Designing a minibinder against a DELTA-sagatoxin-Srs1a-like protein

How can a small helical protein grip a proline-rich loop? Prolines offer nonpolar rings but no backbone NH, and here they sit among polar and charged side chains, so a binder must combine close packing with well-placed polar partners. The target is a DELTA-sagatoxin-Srs1a-like protein from Perciformes, and the binder has 73 residues. Every structure and binding verdict here is computed, not measured.

Target: MSESAEALSANLKSRRNVTIEITNLTSSYCLIDPKVYLDSGNCHSPPQPTVRTLKTEVCNFSKTSSKATGAVGVLTYDLYERHSNSAKEKLAIMFSVPYDNNMYKNWLALAIYSQDKECDEALYKEMYYNKEPQGFVRQEANGCGLTFEGQKLDIKATMSPMGRAMLKVEVWDKLFTPQKH

Starting binder: MKKRYDFLDPATKRILRRAFKRRFDELLTREEMYAAIREGAEAEGVPFEDVMKAYAKAIQLGVLNREYFEDLA

Here is the predicted structure of the unmutated complex.
Amino acid sequence: MSESAEALSANLKSRRNVTIEITNLTSSYCLIDPKVYLDSGNCHSPPQPTVRTLKTEVCNFSKTSSKATGAVGVLTYDLYERHSNSAKEKLAIMFSVPYDNNMYKNWLALAIYSQDKECDEALYKEMYYNKEPQGFVRQEANGCGLTFEGQKLDIKATMSPMGRAMLKVEVWDKLFTPQKH
Amino acid sequence: MKKRYDFLDPATKRILRRAFKRRFDELLTREEMYAAIREGAEAEGVPFEDVMKAYAKAIQLGVLNREYFEDLA
Repeated sequence: MSESAEALSANLKSRRNVTIEITNLTSSYCLIDPKVYLDSGNCHSPPQPTVRTLKTEVCNFSKTSSKATGAVGVLTYDLYERHSNSAKEKLAIMFSVPYDNNMYKNWLALAIYSQDKECDEALYKEMYYNKEPQGFVRQEANGCGLTFEGQKLDIKATMSPMGRAMLKVEVWDKLFTPQKH
Repeated sequence: MKKRYDFLDPATKRILRRAFKRRFDELLTREEMYAAIREGAEAEGVPFEDVMKAYAKAIQLGVLNREYFEDLA
């Protein structure tokens, strides 16, 4: 059965996890080819292979059982335009839910990169550690909105500060206002 | 050249590739895709739960993408 982000989050037993809800509010893009780099943690409910226009899909990542680790990594999706049969860019979402929330806070970062950007350790390190962000935006997770403004698309997200985090991401056309469904 | 981890058996690869391609080509819903995975798992004699665990692991290892399945199309 289809499940909401809240329902999938409730199925996780760990106290360190992130559930990511991605809503595609664009008129002409499909998110495809998910890739994940995990600096720590495991994939529990995997990213869907596609996120179609006007659809919401959910995935989640959890700390590794029996280890003092968090749920930390980067998820990317290629931004595919069906009518041109091309994907020239990719969405990147960095998430960090550290094991020790007393010393470290949750963080998120958003970007749109060229398709050839690798989803790897180097990308995670840039999005998490680079003190002078270039080509991405980053924020401590506090429930407030973070927006990455691209050329054709905007990415908007919120992330809760809790160990059981909810990260909600929306992809918008700059020229599109979603119609009521 | 082998992927970073070569852990998906051939049956699991066939099951996932077919379901993912159908989801993209036929615009399957999430539920329809999971039903296709379940049907493939039954046909191959692999427990559905094992296929889903392999799917999650493949995503974690960065090996479940279009390039990984191109050889099977």

Each design adds binder substitutions to the best design so far, initially the starting binder, and is compared with it.

Design 1. Do p.Tyr55Asp and p.Arg66Val make the binder stickier in the model? Prediction: No, less sticky. Tyr55, in helix 4, lies against target Pro46 and hydrogen-bonds to the Pro47 backbone, while Arg66 forms a salt bridge with target Asp33. Neither replacement keeps that chemistry, and the variant cannot be placed reliably.

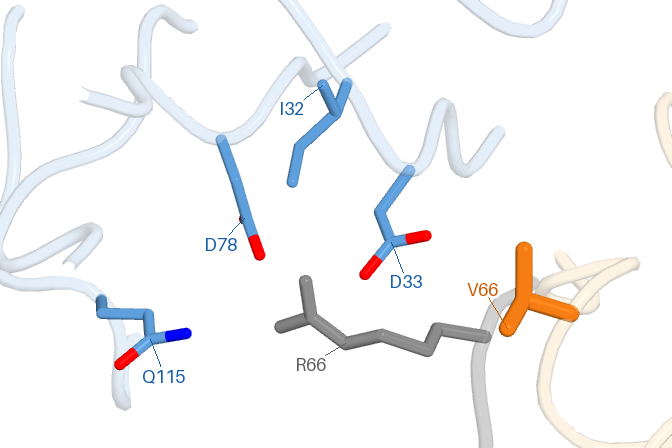
Binder p.Arg66Val overlaid on the earlier pose near target Ile32 and Asp33, with the old side chain gray, the new orange and target residues blue. The close-ups each come from a single predicted structure, whose polar contacts are dashed; the discussion ignores those that don't recur across predictions.

Design 2. Is predicted binding preserved, improved or reduced following p.Phe24Tyr and p.Tyr55Arg? Prediction: Reduced. Phe24, in helix 2, rests on target Ile32 and Thr50. Adding a hydroxyl there or losing the ring at position 55 could be responsible, but the new pose is too uncertain to tell.

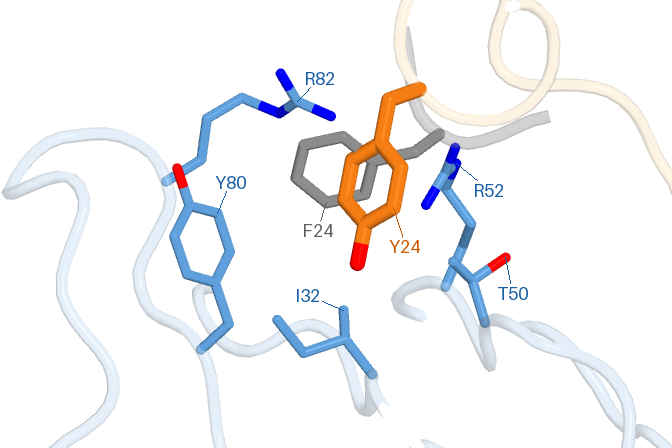
Binder p.Phe24Tyr overlaid on the earlier pose near target Ile32 and Thr50.

Design 3. What does p.Phe20Tyr do to the modelled interaction? Prediction: Nothing notable; it holds. This helix 2 ring still meets target Pro49 and adds a hydrogen bond to Asp33, while binder Arg30 loses one to the target's Glu3 backbone, perhaps offsetting it. The substitution is not kept.

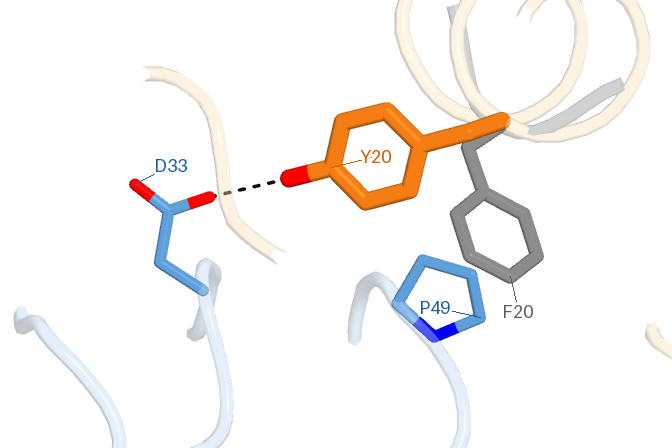
Binder p.Phe20Tyr with target Asp33 and Pro49.

Design 4. Could p.Arg30Leu, p.Tyr55Ile and p.Asn65Trp boost predicted affinity? Prediction: No, they likely reduce it. Leucine cannot reproduce the salt bridge from Arg30, in helix 3, to target Glu57. Isoleucine lacks the Tyr55 hydroxyl, and tryptophan adds bulk beside target Lys35. No dependable pose emerges.

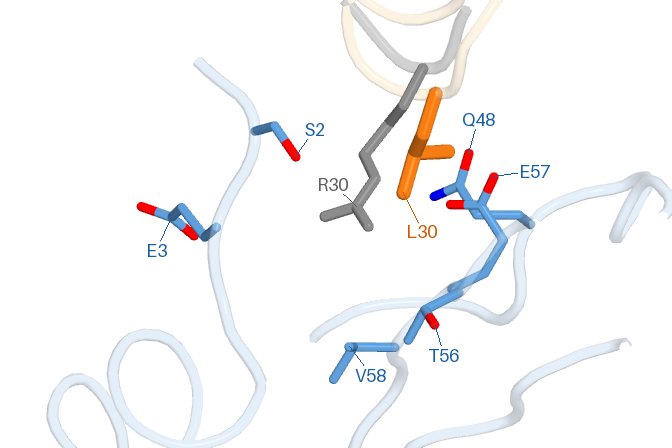
Binder p.Arg30Leu overlaid on the earlier pose near target Glu3, Gln48 and Glu57.

Design 5. Gain, loss or no change in predicted binding from p.Tyr55Gly? Prediction: Loss. This substitution alone leaves the binder without a trustworthy placement. Glycine removes both the ring against target Pro46 and the hydroxyl reaching Pro47, and may also loosen the helix.

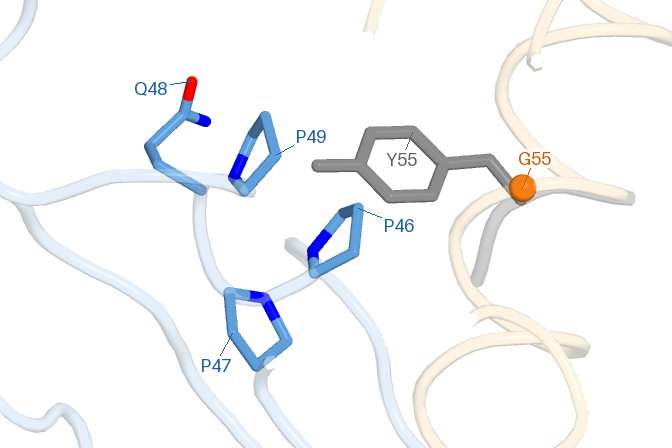
Binder p.Tyr55Gly overlaid on the earlier pose near target Pro46 and Pro47.

Design 6. How do p.Arg23His, p.Phe24Lys and p.Tyr55Phe affect computed binding strength? Prediction: It decreases. Arg23, in helix 2, hydrogen-bonds to target Thr50 and pairs with Glu57, which the shorter histidine may not reach. Lysine brings charge beside target Ile32, and phenylalanine lacks a hydroxyl. The uncertain pose cannot separate these effects.

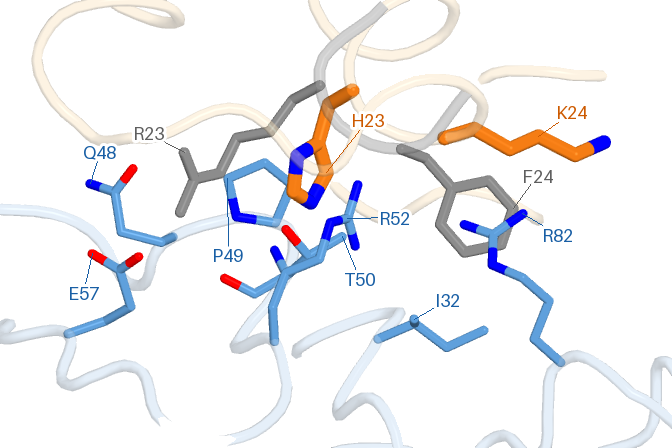
Binder p.Arg23His and p.Phe24Lys overlaid on the earlier pose near target Ile32, Thr50 and Glu57.

Design 7. Do p.Ile59Val and p.Arg66Glu make the binder stickier in the model? Prediction: Yes, stickier. Val59, in helix 4, keeps contact with target Val36 and Pro47 and adds Lys35, suggesting that a smaller side chain seats well against this strand. Glu66 only grazes target Asp33, so the old salt bridge appears dispensable. Binder Phe69 gains contact with target Ile32, although Arg23 loses its hydrogen bonds to Thr50. Both substitutions carry forward.

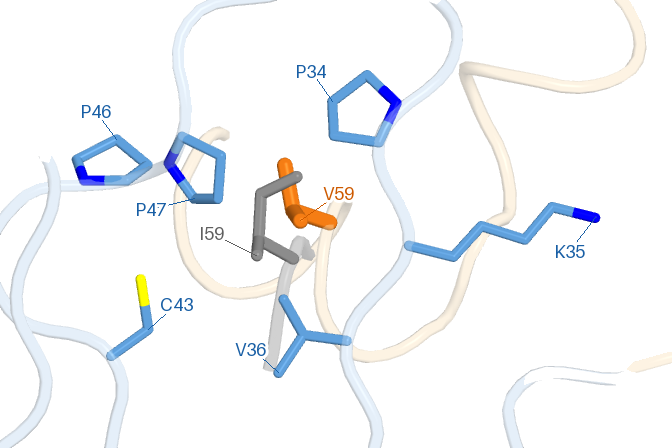
Binder p.Ile59Val with target Lys35, Val36 and Pro47.

Design 8. Is predicted binding preserved, improved or reduced following p.Phe20Glu, p.Phe24Ile and p.Glu31Arg? Prediction: Greatly reduced. The rings covering target Pro49, Ile32 and Tyr80 disappear, and the charge reverses beside the target's N-terminus. Any of these might explain the lack of a credible pose.

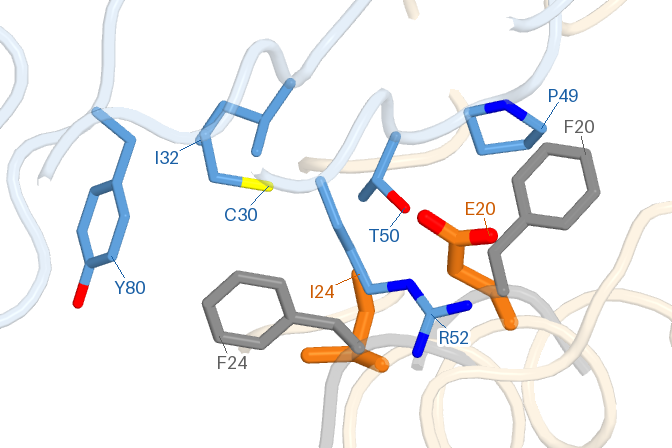
Binder p.Phe24Ile and p.Phe20Glu with target Ile32, Pro49 and Tyr80.

Design 9. What do p.Phe24Met, p.Tyr68Phe and p.Leu72Met do to the modelled interaction? Prediction: They loosen it sharply. The complex becomes uncertain. Tyr68 and Leu72 only brush the target, so suspicion falls on exchanging the flat Phe24 ring for a flexible chain, though that change is not isolated.

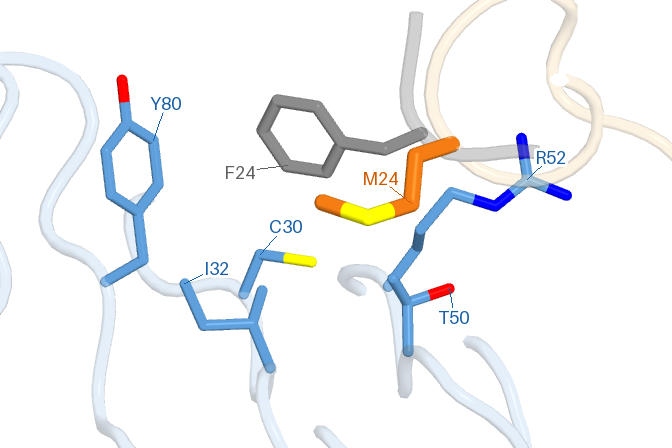
Binder p.Phe24Met with target Ile32, Thr50 and Tyr80.

Design 10. Could p.Arg23Tyr, p.Leu27Glu and p.Pro47Ser boost predicted affinity? Prediction: Yes, they likely boost it substantially. Tyr23 spreads across target Gln48, Pro49 and Thr50, hydrogen-bonding to the Thr50 backbone and, in place of the salt bridge, to Glu57. Glu27, in a loop, keeps leucine's contact with target Arg52 and adds a salt bridge. Binder Ser47 has no lasting contact, while Leu64 and Phe69 close in on target Pro49. All three substitutions carry forward, their separate contributions unknown.

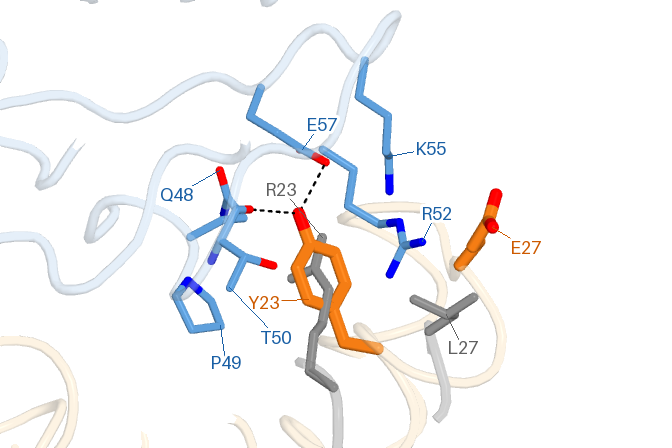
Binder p.Arg23Tyr and p.Leu27Glu with target Pro49, Thr50, Arg52 and Glu57.

Design 11. Gain, loss or no change in predicted binding from p.Glu27Gly, p.Tyr55His and p.Gly62Glu? Prediction: A large loss. Glycine cannot pair with target Arg52, histidine may fall short of the target's Pro47 backbone, and glutamate replaces a flexible loop glycine near target Lys35. No reliable placement is found.

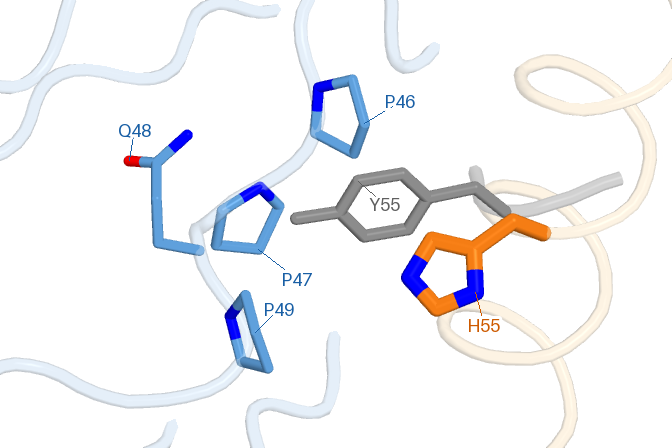
Binder p.Tyr55His overlaid on the earlier pose near target Pro46 and Pro47.

Design 12. How do p.Phe20Tyr, p.Tyr55Lys and p.Ala56Gly affect computed binding strength? Prediction: It decreases steeply. The pose is again doubtful. Tyr20 was tolerated earlier, which points toward helix 4, where lysine replaces the ring against target Pro46 and glycine removes the methyl touching Cys43.

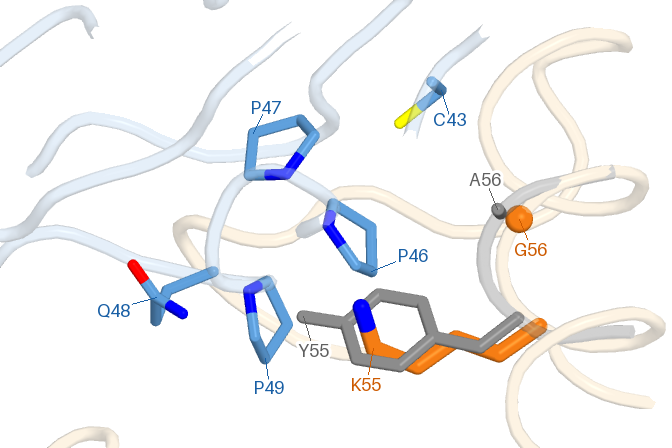
Binder p.Tyr55Lys and p.Ala56Gly overlaid on the earlier pose near target Cys43 and Pro46.

Design 13. Do p.Phe20Trp and p.Tyr23Asn make the binder stickier in the model? Prediction: No, far less sticky. Both new residues touch target Pro49, and Asn23 hydrogen-bonds to Thr50, but it misses Gln48 and Glu57. Binder Glu27 loses its salt bridge, and Leu64 leaves target Pro34 and Pro49. The smaller asparagine or bulkier tryptophan may unsettle the fit.

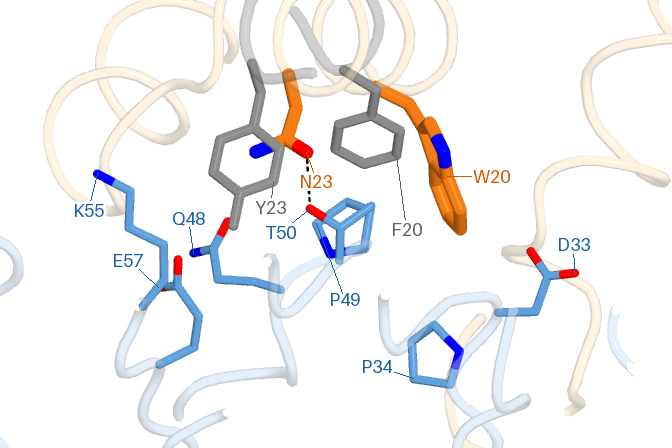
Binder p.Tyr23Asn and p.Phe20Trp with target Pro49, Thr50 and Glu57.

Design 14. Is predicted binding preserved, improved or reduced following p.Met33Gln and p.Tyr55Phe? Prediction: Greatly reduced. In helix 3, Gln33 trades methionine's contact with target Pro49 for a hydrogen bond to Gln48. Phe55 still meets target Pro46 but cannot hydrogen-bond to Pro47. Binder Tyr23 also slips off target Pro49. Either substitution could be costly.

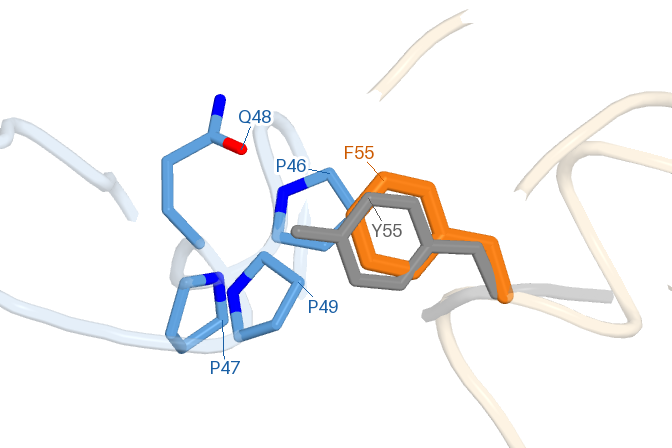
Binder p.Tyr55Phe with target Pro46 and Pro47.

Design 15. What does p.Arg4Lys do to the modelled interaction? Prediction: It tightens it. Neither side chain at this helix 1 position makes sustained contact with the target, so the contacts do not explain the gain. Lys4 carries forward.

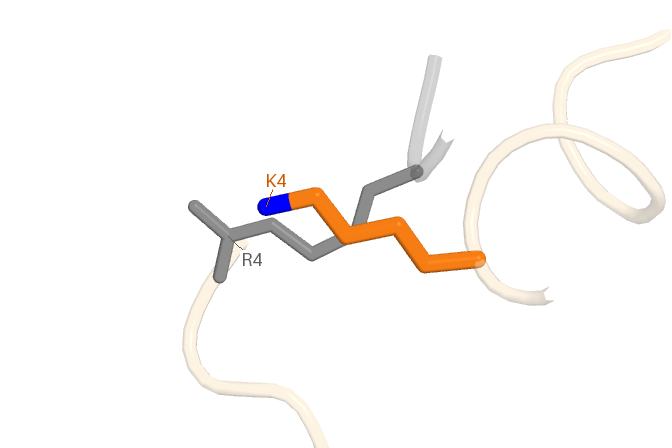
Binder p.Arg4Lys, with no target residue close enough to draw.

Design 16. Could p.Met33Gln and p.Ala58Leu boost predicted affinity? Prediction: No, they likely reduce it greatly. Gln33 again leaves target Pro49 for Gln48, binder Tyr23 loses target Glu57, and Phe24 loses Arg52. The repeat suggests that position 33 needs nonpolar character, although Leu58, which stays clear of the target, could disturb the binder's own packing.

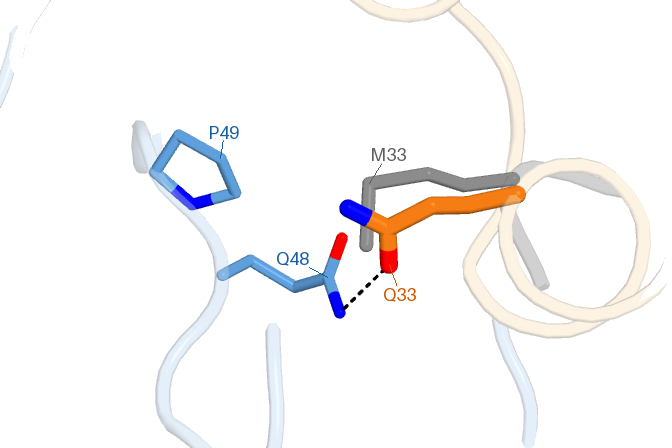
Binder p.Met33Gln with target Gln48 and Pro49.

Design 17. Gain, loss or no change in predicted binding from p.Glu31Tyr and p.Asn65Val? Prediction: No real change. Tyr31 removes a like-charge encounter with target Glu3 but gives up a hydrogen bond to its backbone, a possibly even trade. Val65 touches target Asp33 as asparagine did. Neither substitution is kept.

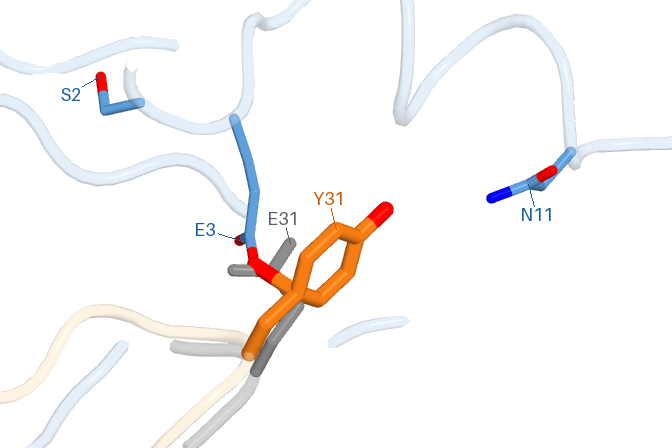
Binder p.Glu31Tyr with target Ser2 and Glu3.

The best overall is design 15, carrying p.Arg4Lys, p.Arg23Tyr, p.Leu27Glu, p.Pro47Ser, p.Ile59Val and p.Arg66Glu. Its interface is confidently modelled, and it is predicted to bind far better than the starting binder.

Final binder: MKKKYDFLDPATKRILRRAFKRYFDEELTREEMYAAIREGAEAEGVSFEDVMKAYAKAVQLGVLNEEYFEDLA

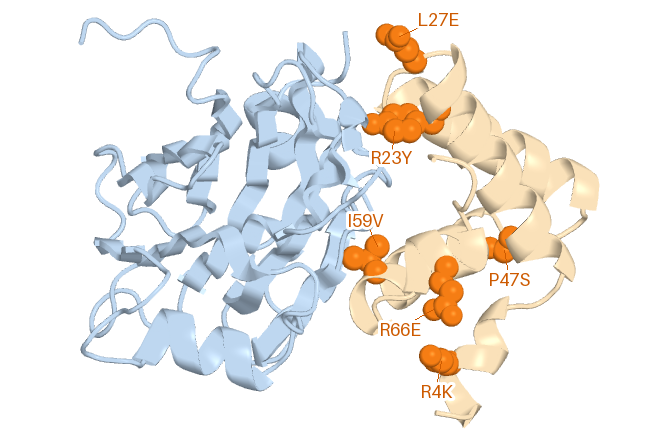
The final complex, target pale blue and binder pale orange, with side chains that differ from the start as orange spheres.

What does this target want? The predictions favor surrounding target Pro49 with aromatic and nonpolar side chains: binder Phe20, Tyr23, Met33, Leu64 and Phe69. They favor tyrosine at binder positions 23 and 55, where a ring covers a proline and a hydroxyl can reach a polar partner. Phe24 against target Thr50 and Arg52, acidic Glu27 paired with Arg52, and compact Val59 against Val36 complete the preferred pattern. Binder positions 31 and 65 appear more permissive, and position 20 accepts tyrosine.

The predictions argue against replacing Tyr55 or Phe24, shrinking Tyr23, or making Met33 polar, although among these only p.Tyr55Gly was tested alone. A new hydrogen bond appears to be poor compensation for uncovering the target's prolines.